# Reading a minibinder's interface with DOPA 4,5-dioxygenase

The target is an Acinetobacter DOPA 4,5-dioxygenase, possibly just one domain of it. Its site combines strands and loops, with hydrophobic patches set among charged side chains.

Target sequence: MNSRCQSMQYHAHIFFDLEDEQEIICLREHLLHIFPKRIFVGRLLNRAVGPLPKPMFQLEYENVDADYVHQMLSQECLGFSVLIHPILDHEIEAHTTYATWLGVPLELYLDKL

Starting binder, 92 residues: MKLTKEEYKRVVDEFKEDLEEPASLKMELRDVEDDEEYDKILEKLKKALEKLKAKIKKYVEENFGKDVSEEEAKALVNRLFWNQVQKKLEEQ

This is the structural model for those sequences.
Amino acid sequence: MNSRCQSMQYHAHIFFDLEDEQEIICLREHLLHIFPKRIFVGRLLNRAVGPLPKPMFQLEYENVDADYVHQMLSQECLGFSVLIHPILDHEIEAHTTYATWLGVPLELYLDKL
Amino acid sequence: MKLTKEEYKRVVDEFKEDLEEPASLKMELRDVEDDEEYDKILEKLKKALEKLKAKIKKYVEENFGKDVSEEEAKALVNRLFWNQVQKKLEEQ
């Protein structure tokens, strides 16, 4: 296993529409319950922030947890757009070339990176 | 720039107390409900990390004689910061 890959950090953004806020609150609480403590789960942001075009909450985790997190997101976030990206020096490439989308991809405000 | 294991450990030891404030601010962001307070805490965190980046860059250059780019300093402070946040997450 490549040790450089194991040290890589990821963010995942689970986007939602405000009419689905109650469902997203429950989803976030469920993820908090099932994920190990080392996985950071941010609060809901009920507005667009920076490059992120819709309300969302985010996860922050290490590459060692990536397969587990990404599998759980694919199972638990059906019906929501999810952006998964590594943390890289080149932020535009991180959010485009190296990003993965679950559900419907969204257009990011790349000029805000 | 590559740090040896021993050099990296010295950086960790030198800055672990300095990393306490940024890590605590990151943990606060999870629970703050007010958007204005969230933005204030986030800005404070960004400023703290920028100051720490500069201190770490200077420390490495002066103590190990290595030239450190802004990108390398950012990567190093982000790693140290995240490790400290991980530590606080485990303490809950």

The starting binder rests against the target's Phe40 and Leu45 and forms salt bridges with its Arg43, Arg47, Glu60 and Glu91. Every structure and outcome here comes from computational prediction, and none from experiment. Each variant is built from, and compared with, the best design so far, called the incumbent. All mutations are in the binder.

## 1. E33I and Q86M

Loop residue Glu33 grazes the target's Arg43. Gln86, in helix 3, lies against the target's Arg38 and hydrogen-bonds to its backbone. What consequence do E33I and Q86M have for binding?

Prediction: Binding becomes much weaker, and no reliable pose emerges. Methionine cannot replace glutamine's side-chain hydrogen bond, which may matter, but either mutation could be responsible.

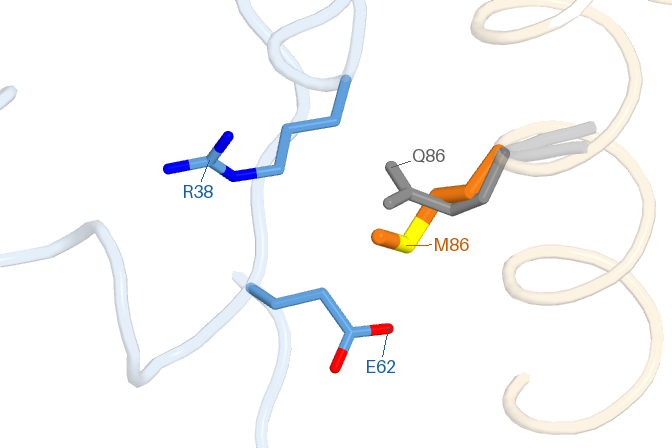
Q86M near the target's Arg38 and Glu62, with the old side chain gray, the new one orange and target residues blue. Each close-up shows one of several predicted models, with close polar atoms joined by dashes; the discussion ignores those that don't recur across predictions.

## 2. A75L and N78H

Ala75 and Asn78, in helix 3, have no lasting contact with the target. Do A75L and N78H bring a gain in affinity?

Prediction: Yes, affinity improves. Leu75 reaches the target's Leu88 and Asp89, while His78 hydrogen-bonds to its Gln9 and meets its Ile87. The larger side chains probably fill unused space. This variant becomes the incumbent.

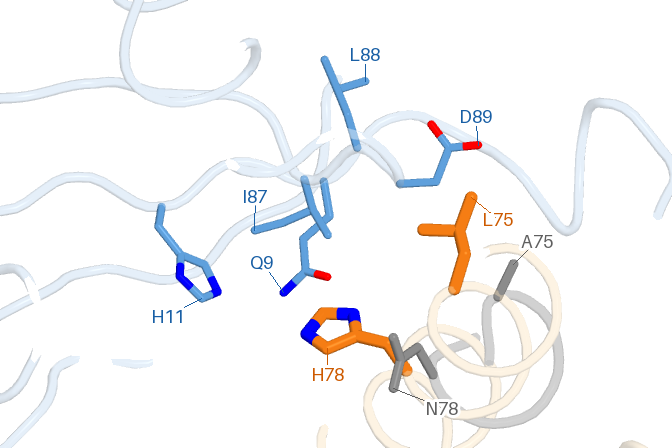
N78H and A75L with the target's Gln9, Ile87, Leu88 and Asp89.

## 3. L3E and D35L

Leu3, near the N-terminus, makes no regular target contact. Asp35, in helix 2, forms salt bridges with the target's Arg43 and Arg47. Good or bad for binding: L3E with D35L?

Prediction: Very bad. The binder docks differently, with Leu35 against the target's Cys26 and Glu29 and Glu3 still unengaged. Losing the carboxylate between two arginines plausibly releases the original pose.

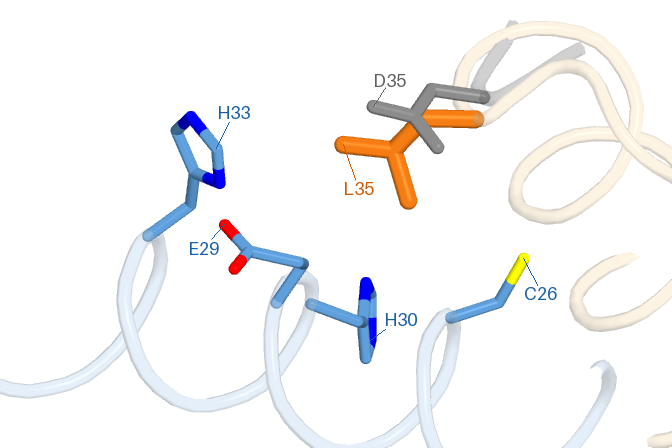
D35L by the target's Cys26 and Glu29, with the old binder overlaid on the new pose.

## 4. Y8I and D39S

Tyr8, in helix 1, has no persistent target partner, while Asp39, in helix 2, pairs with the target's Arg47. How do Y8I and D39S alter recognition?

Prediction: Recognition worsens sharply, leaving no trustworthy pose. Uncharged serine cannot keep the salt bridge, although removing the ring at position 8 may also contribute.

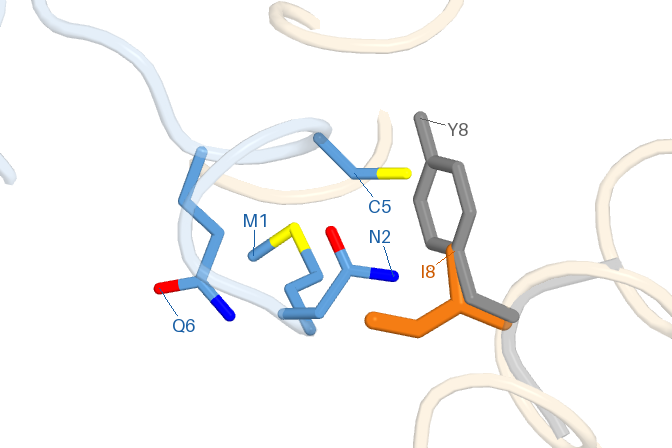
Y8I near the target's Cys5 and Gln6, overlaid on the incumbent's pose.

## 5. R30Y, L76Y and R79P

Arg30, in helix 1, leans on the target's Phe40. In helix 3, Leu76 has no stable target contact, while Arg79 touches the target's Ser7, hydrogen-bonds to its backbone and pairs with Glu62. Does the R30Y, L76Y, R79P variant bind worse than the incumbent?

Prediction: Yes, far worse, with the pose uncertain. Proline lacks the amide hydrogen a helix needs and may distort helix 3, but the tyrosines remain suspects too.

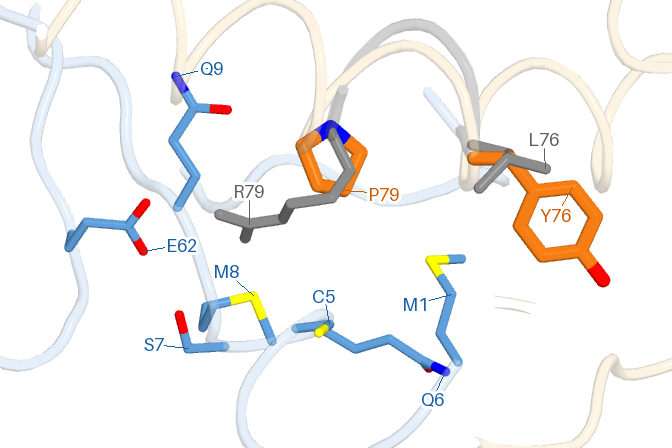
R79P and L76Y near the target's Ser7 and Glu62, overlaid on the incumbent's pose.

## 6. K2L and K26F

Lys2 brushes the target's Met1. Lys26, in helix 1, lies against the target's Phe40 and forms a salt bridge with its Glu60. What do K2L and K26F do to binding?

Prediction: Binding is about unchanged. Yet the pose differs, with Phe26 meeting the target's Leu88 and Tyr98 and Leu2 making no lasting contact. This hardly shows that Lys26 is dispensable in the original arrangement. The incumbent stays.

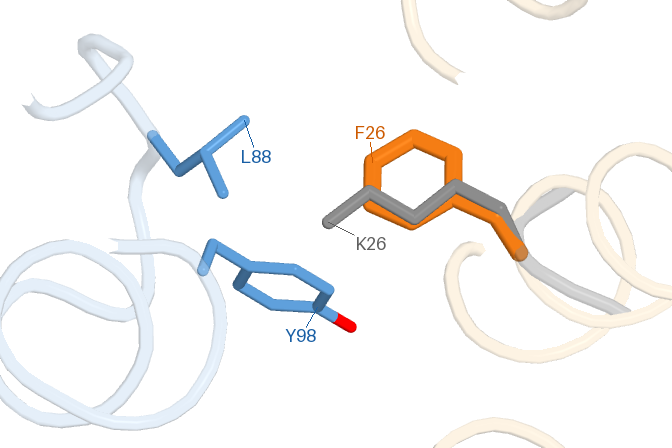
K26F by the target's Leu88 and Tyr98, with the old binder overlaid on the new pose.

## 7. D13N, R79L and F81S

Asp13 in helix 1 and Phe81 in helix 3 do not steadily touch the target, whereas Arg79 engages its Ser7 and Glu62. Do D13N, R79L and F81S raise affinity?

Prediction: No, affinity falls greatly, and the binder cannot be placed reliably. Swapping phenylalanine for small, polar serine might loosen the binder's own fold, but the three effects cannot be separated.

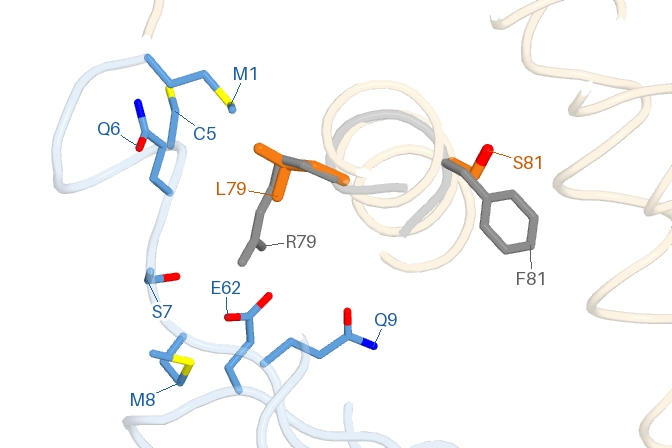
R79L and F81S near the target's Ser7 and Glu62, overlaid on the incumbent's pose.

## 8. E33W and K74N

Glu33 just reaches the target's Arg43, and Lys74, in helix 3, forms a salt bridge with the target's Glu91. Good or bad for binding: E33W with K74N?

Prediction: Bad. Trp33 makes a backbone hydrogen bond to Arg43, but Asn74 loses its hold on the target. The missing charge pair may outweigh the new bond.

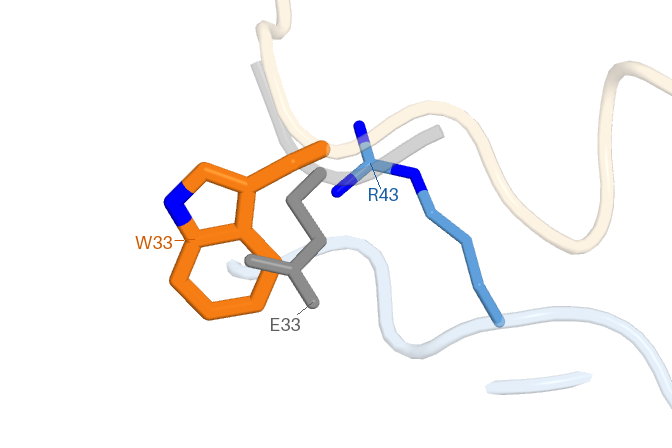
E33W beside the target's Arg43.

## 9. Y38L and L75M

Tyr38, in helix 2, rests on the target's Arg43 and Leu45, and Leu75 on its Leu88 and Asp89. How do Y38L and L75M affect recognition?

Prediction: Recognition worsens. Both positions keep their partners, Met75 adds the target's Ile87, and His78 sits closer against its Gln9. These contacts do not explain the decline; perhaps a smaller leucine or a more flexible methionine fits less well.

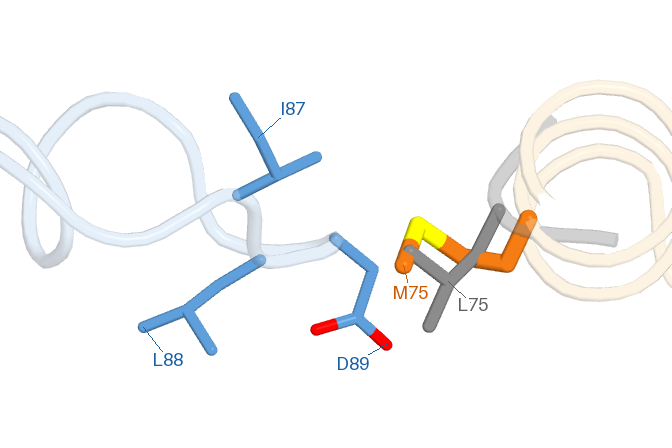
L75M with the target's Ile87, Leu88 and Asp89.

## 10. R79L and E91A

Arg79 engages the target's Ser7 and Glu62, while the binder's own Glu91, in helix 3, has no regular partner there. Is the R79L, E91A variant a poorer binder than the incumbent?

Prediction: No, they are comparable, and the incumbent stays. Leu79 only skims Ser7, Ala91 remains free, and the binder's Trp82 settles against Glu62. Arg79's polar bonds appear dispensable, so R79L alone is unlikely to explain variant 7.

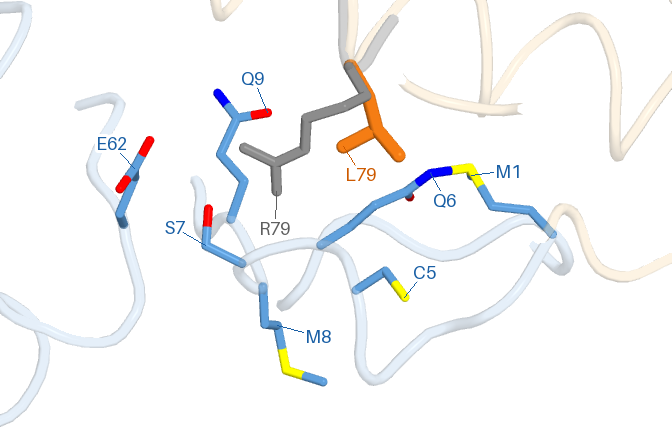
R79L near the target's Ser7 and Glu62.

## 11. V32A, D34K and E72Q

In the loop before helix 2, Val32 makes a backbone hydrogen bond to the target's Arg43, which Asp34 lightly touches. Glu72, in helix 3, has no lasting contact. What follows for binding from V32A, D34K and E72Q?

Prediction: Binding becomes stronger. Ala32 keeps the backbone bond, and Lys34 still only grazes Arg43. Gln72 brushes the target's Asp89, and the binder's Glu71 now rests against that aspartate. Removing a negative charge nearby may ease repulsion, though no mutation is isolated. This variant is the new incumbent.

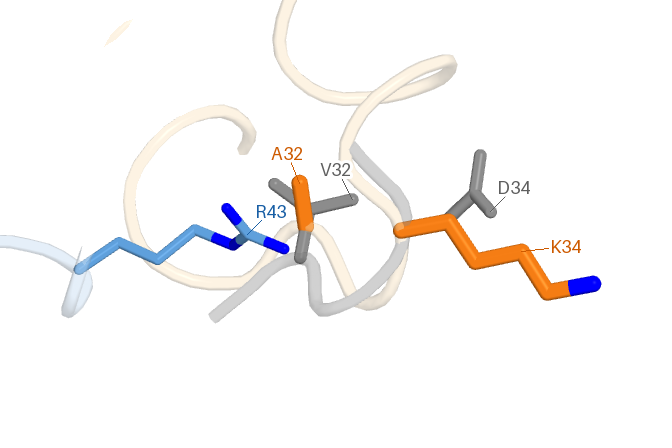
V32A and D34K beside the target's Arg43.

## 12. K74Y, L75V and E90A

Along helix 3, Lys74 pairs with the target's Glu91, Leu75 now covers its Ile87, Leu88 and Asp89, and Glu90 grazes its Arg38. Do K74Y, L75V and E90A increase affinity?

Prediction: No, they reduce it greatly. Tyr74 takes over Leu75's patch, Val75 and Ala90 make no steady contact, and His78 loses its hydrogen bond to the target's Gln9. Although Trp82 settles against the target's Glu62, the new packing apparently cannot replace the lost polar bonds and leucine's fit.

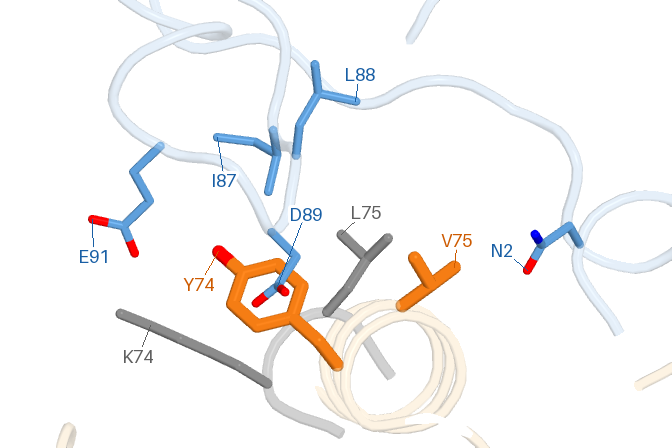
K74Y and L75V with the target's Ile87, Leu88, Asp89 and Glu91.

## 13. R30E, Y38F and L75K

Arg30 touches the target's Phe40, Tyr38 its Arg43 and Leu45, and Leu75 its patch around Leu88. Good or bad for binding: R30E, Y38F and L75K together?

Prediction: Very bad, with no dependable pose. Lysine may suit the partly hydrophobic patch poorly, but the charge reversal at 30 and the lost hydroxyl at 38 could also count.

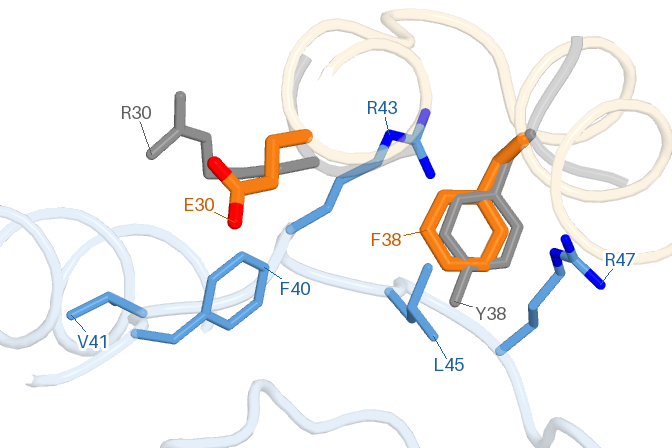
Y38F and R30E near the target's Phe40, Arg43 and Leu45, overlaid on the incumbent's pose.

## 14. E33D and K74M

Glu33 now makes a backbone hydrogen bond to the target's Arg43, and Lys74 pairs with the target's Glu91. How do E33D and K74M change recognition?

Prediction: Recognition worsens. Asp33 preserves the bond and Trp82 nestles against the target's Glu62, but Met74 disengages. Methionine approximates lysine's length without its charge, again suggesting that the salt bridge matters.

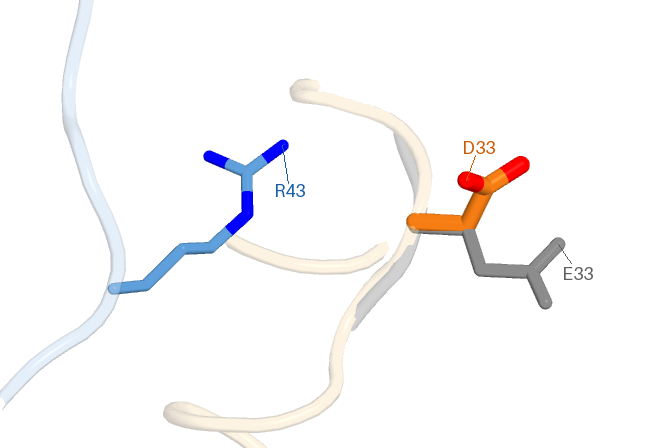
E33D beside the target's Arg43.

## 15. A32V and D39G

Ala32 bonds through its backbone to the target's Arg43, and Asp39 pairs with its Arg47. Does the A32V, D39G variant bind less well than the incumbent?

Prediction: Yes, far less well, and no credible pose is found. Earlier incumbents tolerated Val32, so suspicion falls on glycine, which removes the salt bridge and may destabilize helix 2.

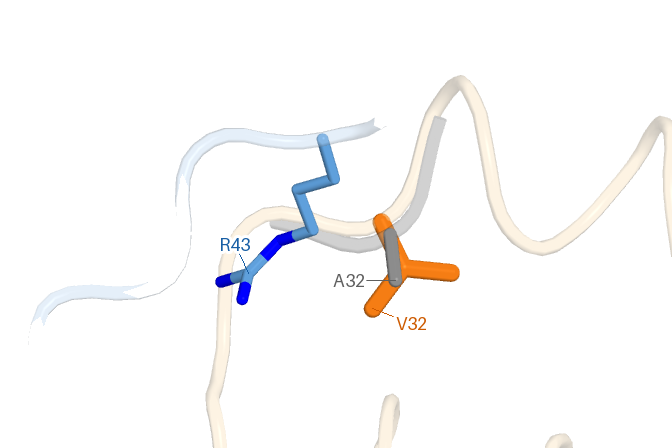
A32V beside the target's Arg43, overlaid on the incumbent's pose.

## 16. T4S and Y8F

Neither Thr4, in the N-terminal loop, nor Tyr8, in helix 1, steadily contacts the target. What consequence do T4S and Y8F have for binding?

Prediction: Binding becomes stronger. Ser4 stays unengaged, but Phe8 meets the target's Cys5 and Gln6, and Leu3 makes a backbone hydrogen bond to Gln6. Arg79 gives up its polar bonds to the target's Ser7 and Glu62, while Trp82 presses against Glu62. Shedding the hydroxyl may let the ring nestle closer, though T4S could contribute. This variant becomes the incumbent.

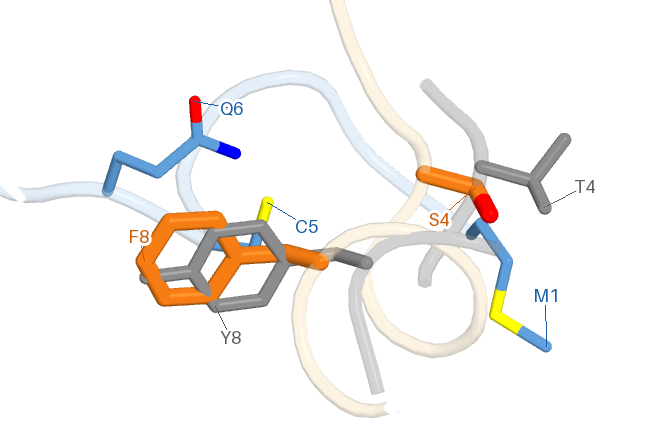
Y8F and T4S with the target's Met1, Cys5 and Gln6.

## 17. E71G and E90A

In helix 3, Glu71 lies against the target's Asp89, while Glu90 now has no regular contact. Do E71G and E90A improve affinity?

Prediction: No, affinity is essentially unchanged. Gly71 just skims Asp89, and Ala90 brushes the target's Lys37. Neither glutamate seems essential, and the incumbent stays.

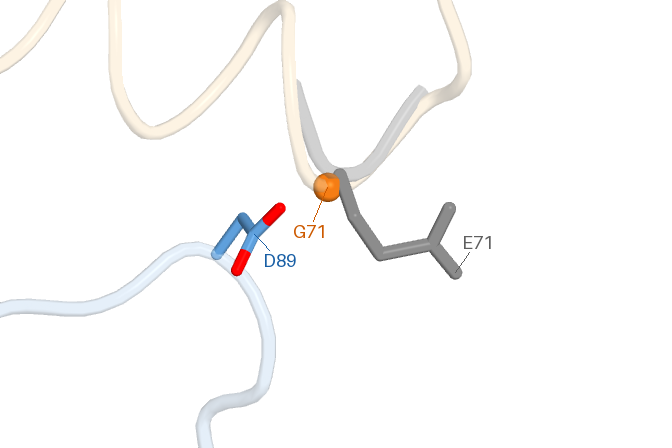
E71G beside the target's Asp89.

## The resulting design

The best design is variant 16, carrying T4S, Y8F, V32A, D34K, E72Q, A75L and N78H. It is predicted to bind far better than the start, with a confidently modelled interface.

Final sequence: MKLSKEEFKRVVDEFKEDLEEPASLKMELRDAEKDEEYDKILEKLKKALEKLKAKIKKYVEENFGKDVSEEQAKLLVHRLFWNQVQKKLEEQ

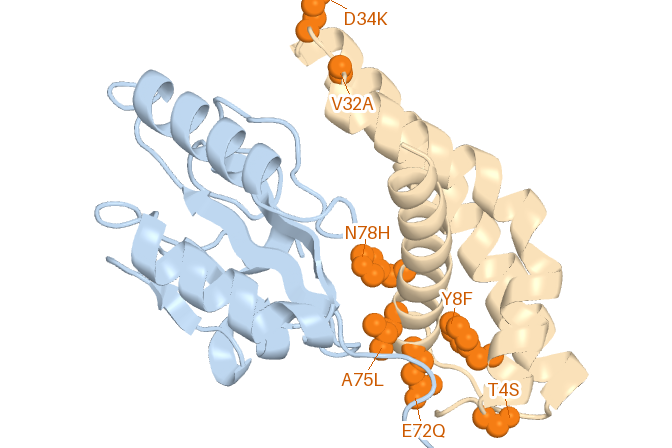
The final complex, with the target pale blue, the binder pale orange and side chains that differ from the start as orange spheres.

## What does this target want?

The predictions favor complementary charges: binder aspartates at 35 and 39 facing the target's Arg43 and Arg47, and a lysine at 74 facing its Glu91. They also favor leucine at 75 against the target's Ile87, Leu88 and Asp89, histidine at 78 bonding to its Gln9, and phenylalanine at 8 beside its Cys5 and Gln6. Because mutations come in groups, these individual preferences are inferences.

In the modelled interface, the binder's Lys26, Arg30, Trp82 and Leu89 surround the target's Phe40, though Trp82 and Leu89 are never varied. Binder Tyr38 covers the target's Arg43 and Leu45, Gln86 bonds to the backbone of its Arg38, and the backbone at 32 and 33 holds Arg43.

The predictions argue against removing the charges at 35, 39 or 74, shrinking or charging position 75, putting proline in helix 3, and assuming that a residue without target contacts is free to change.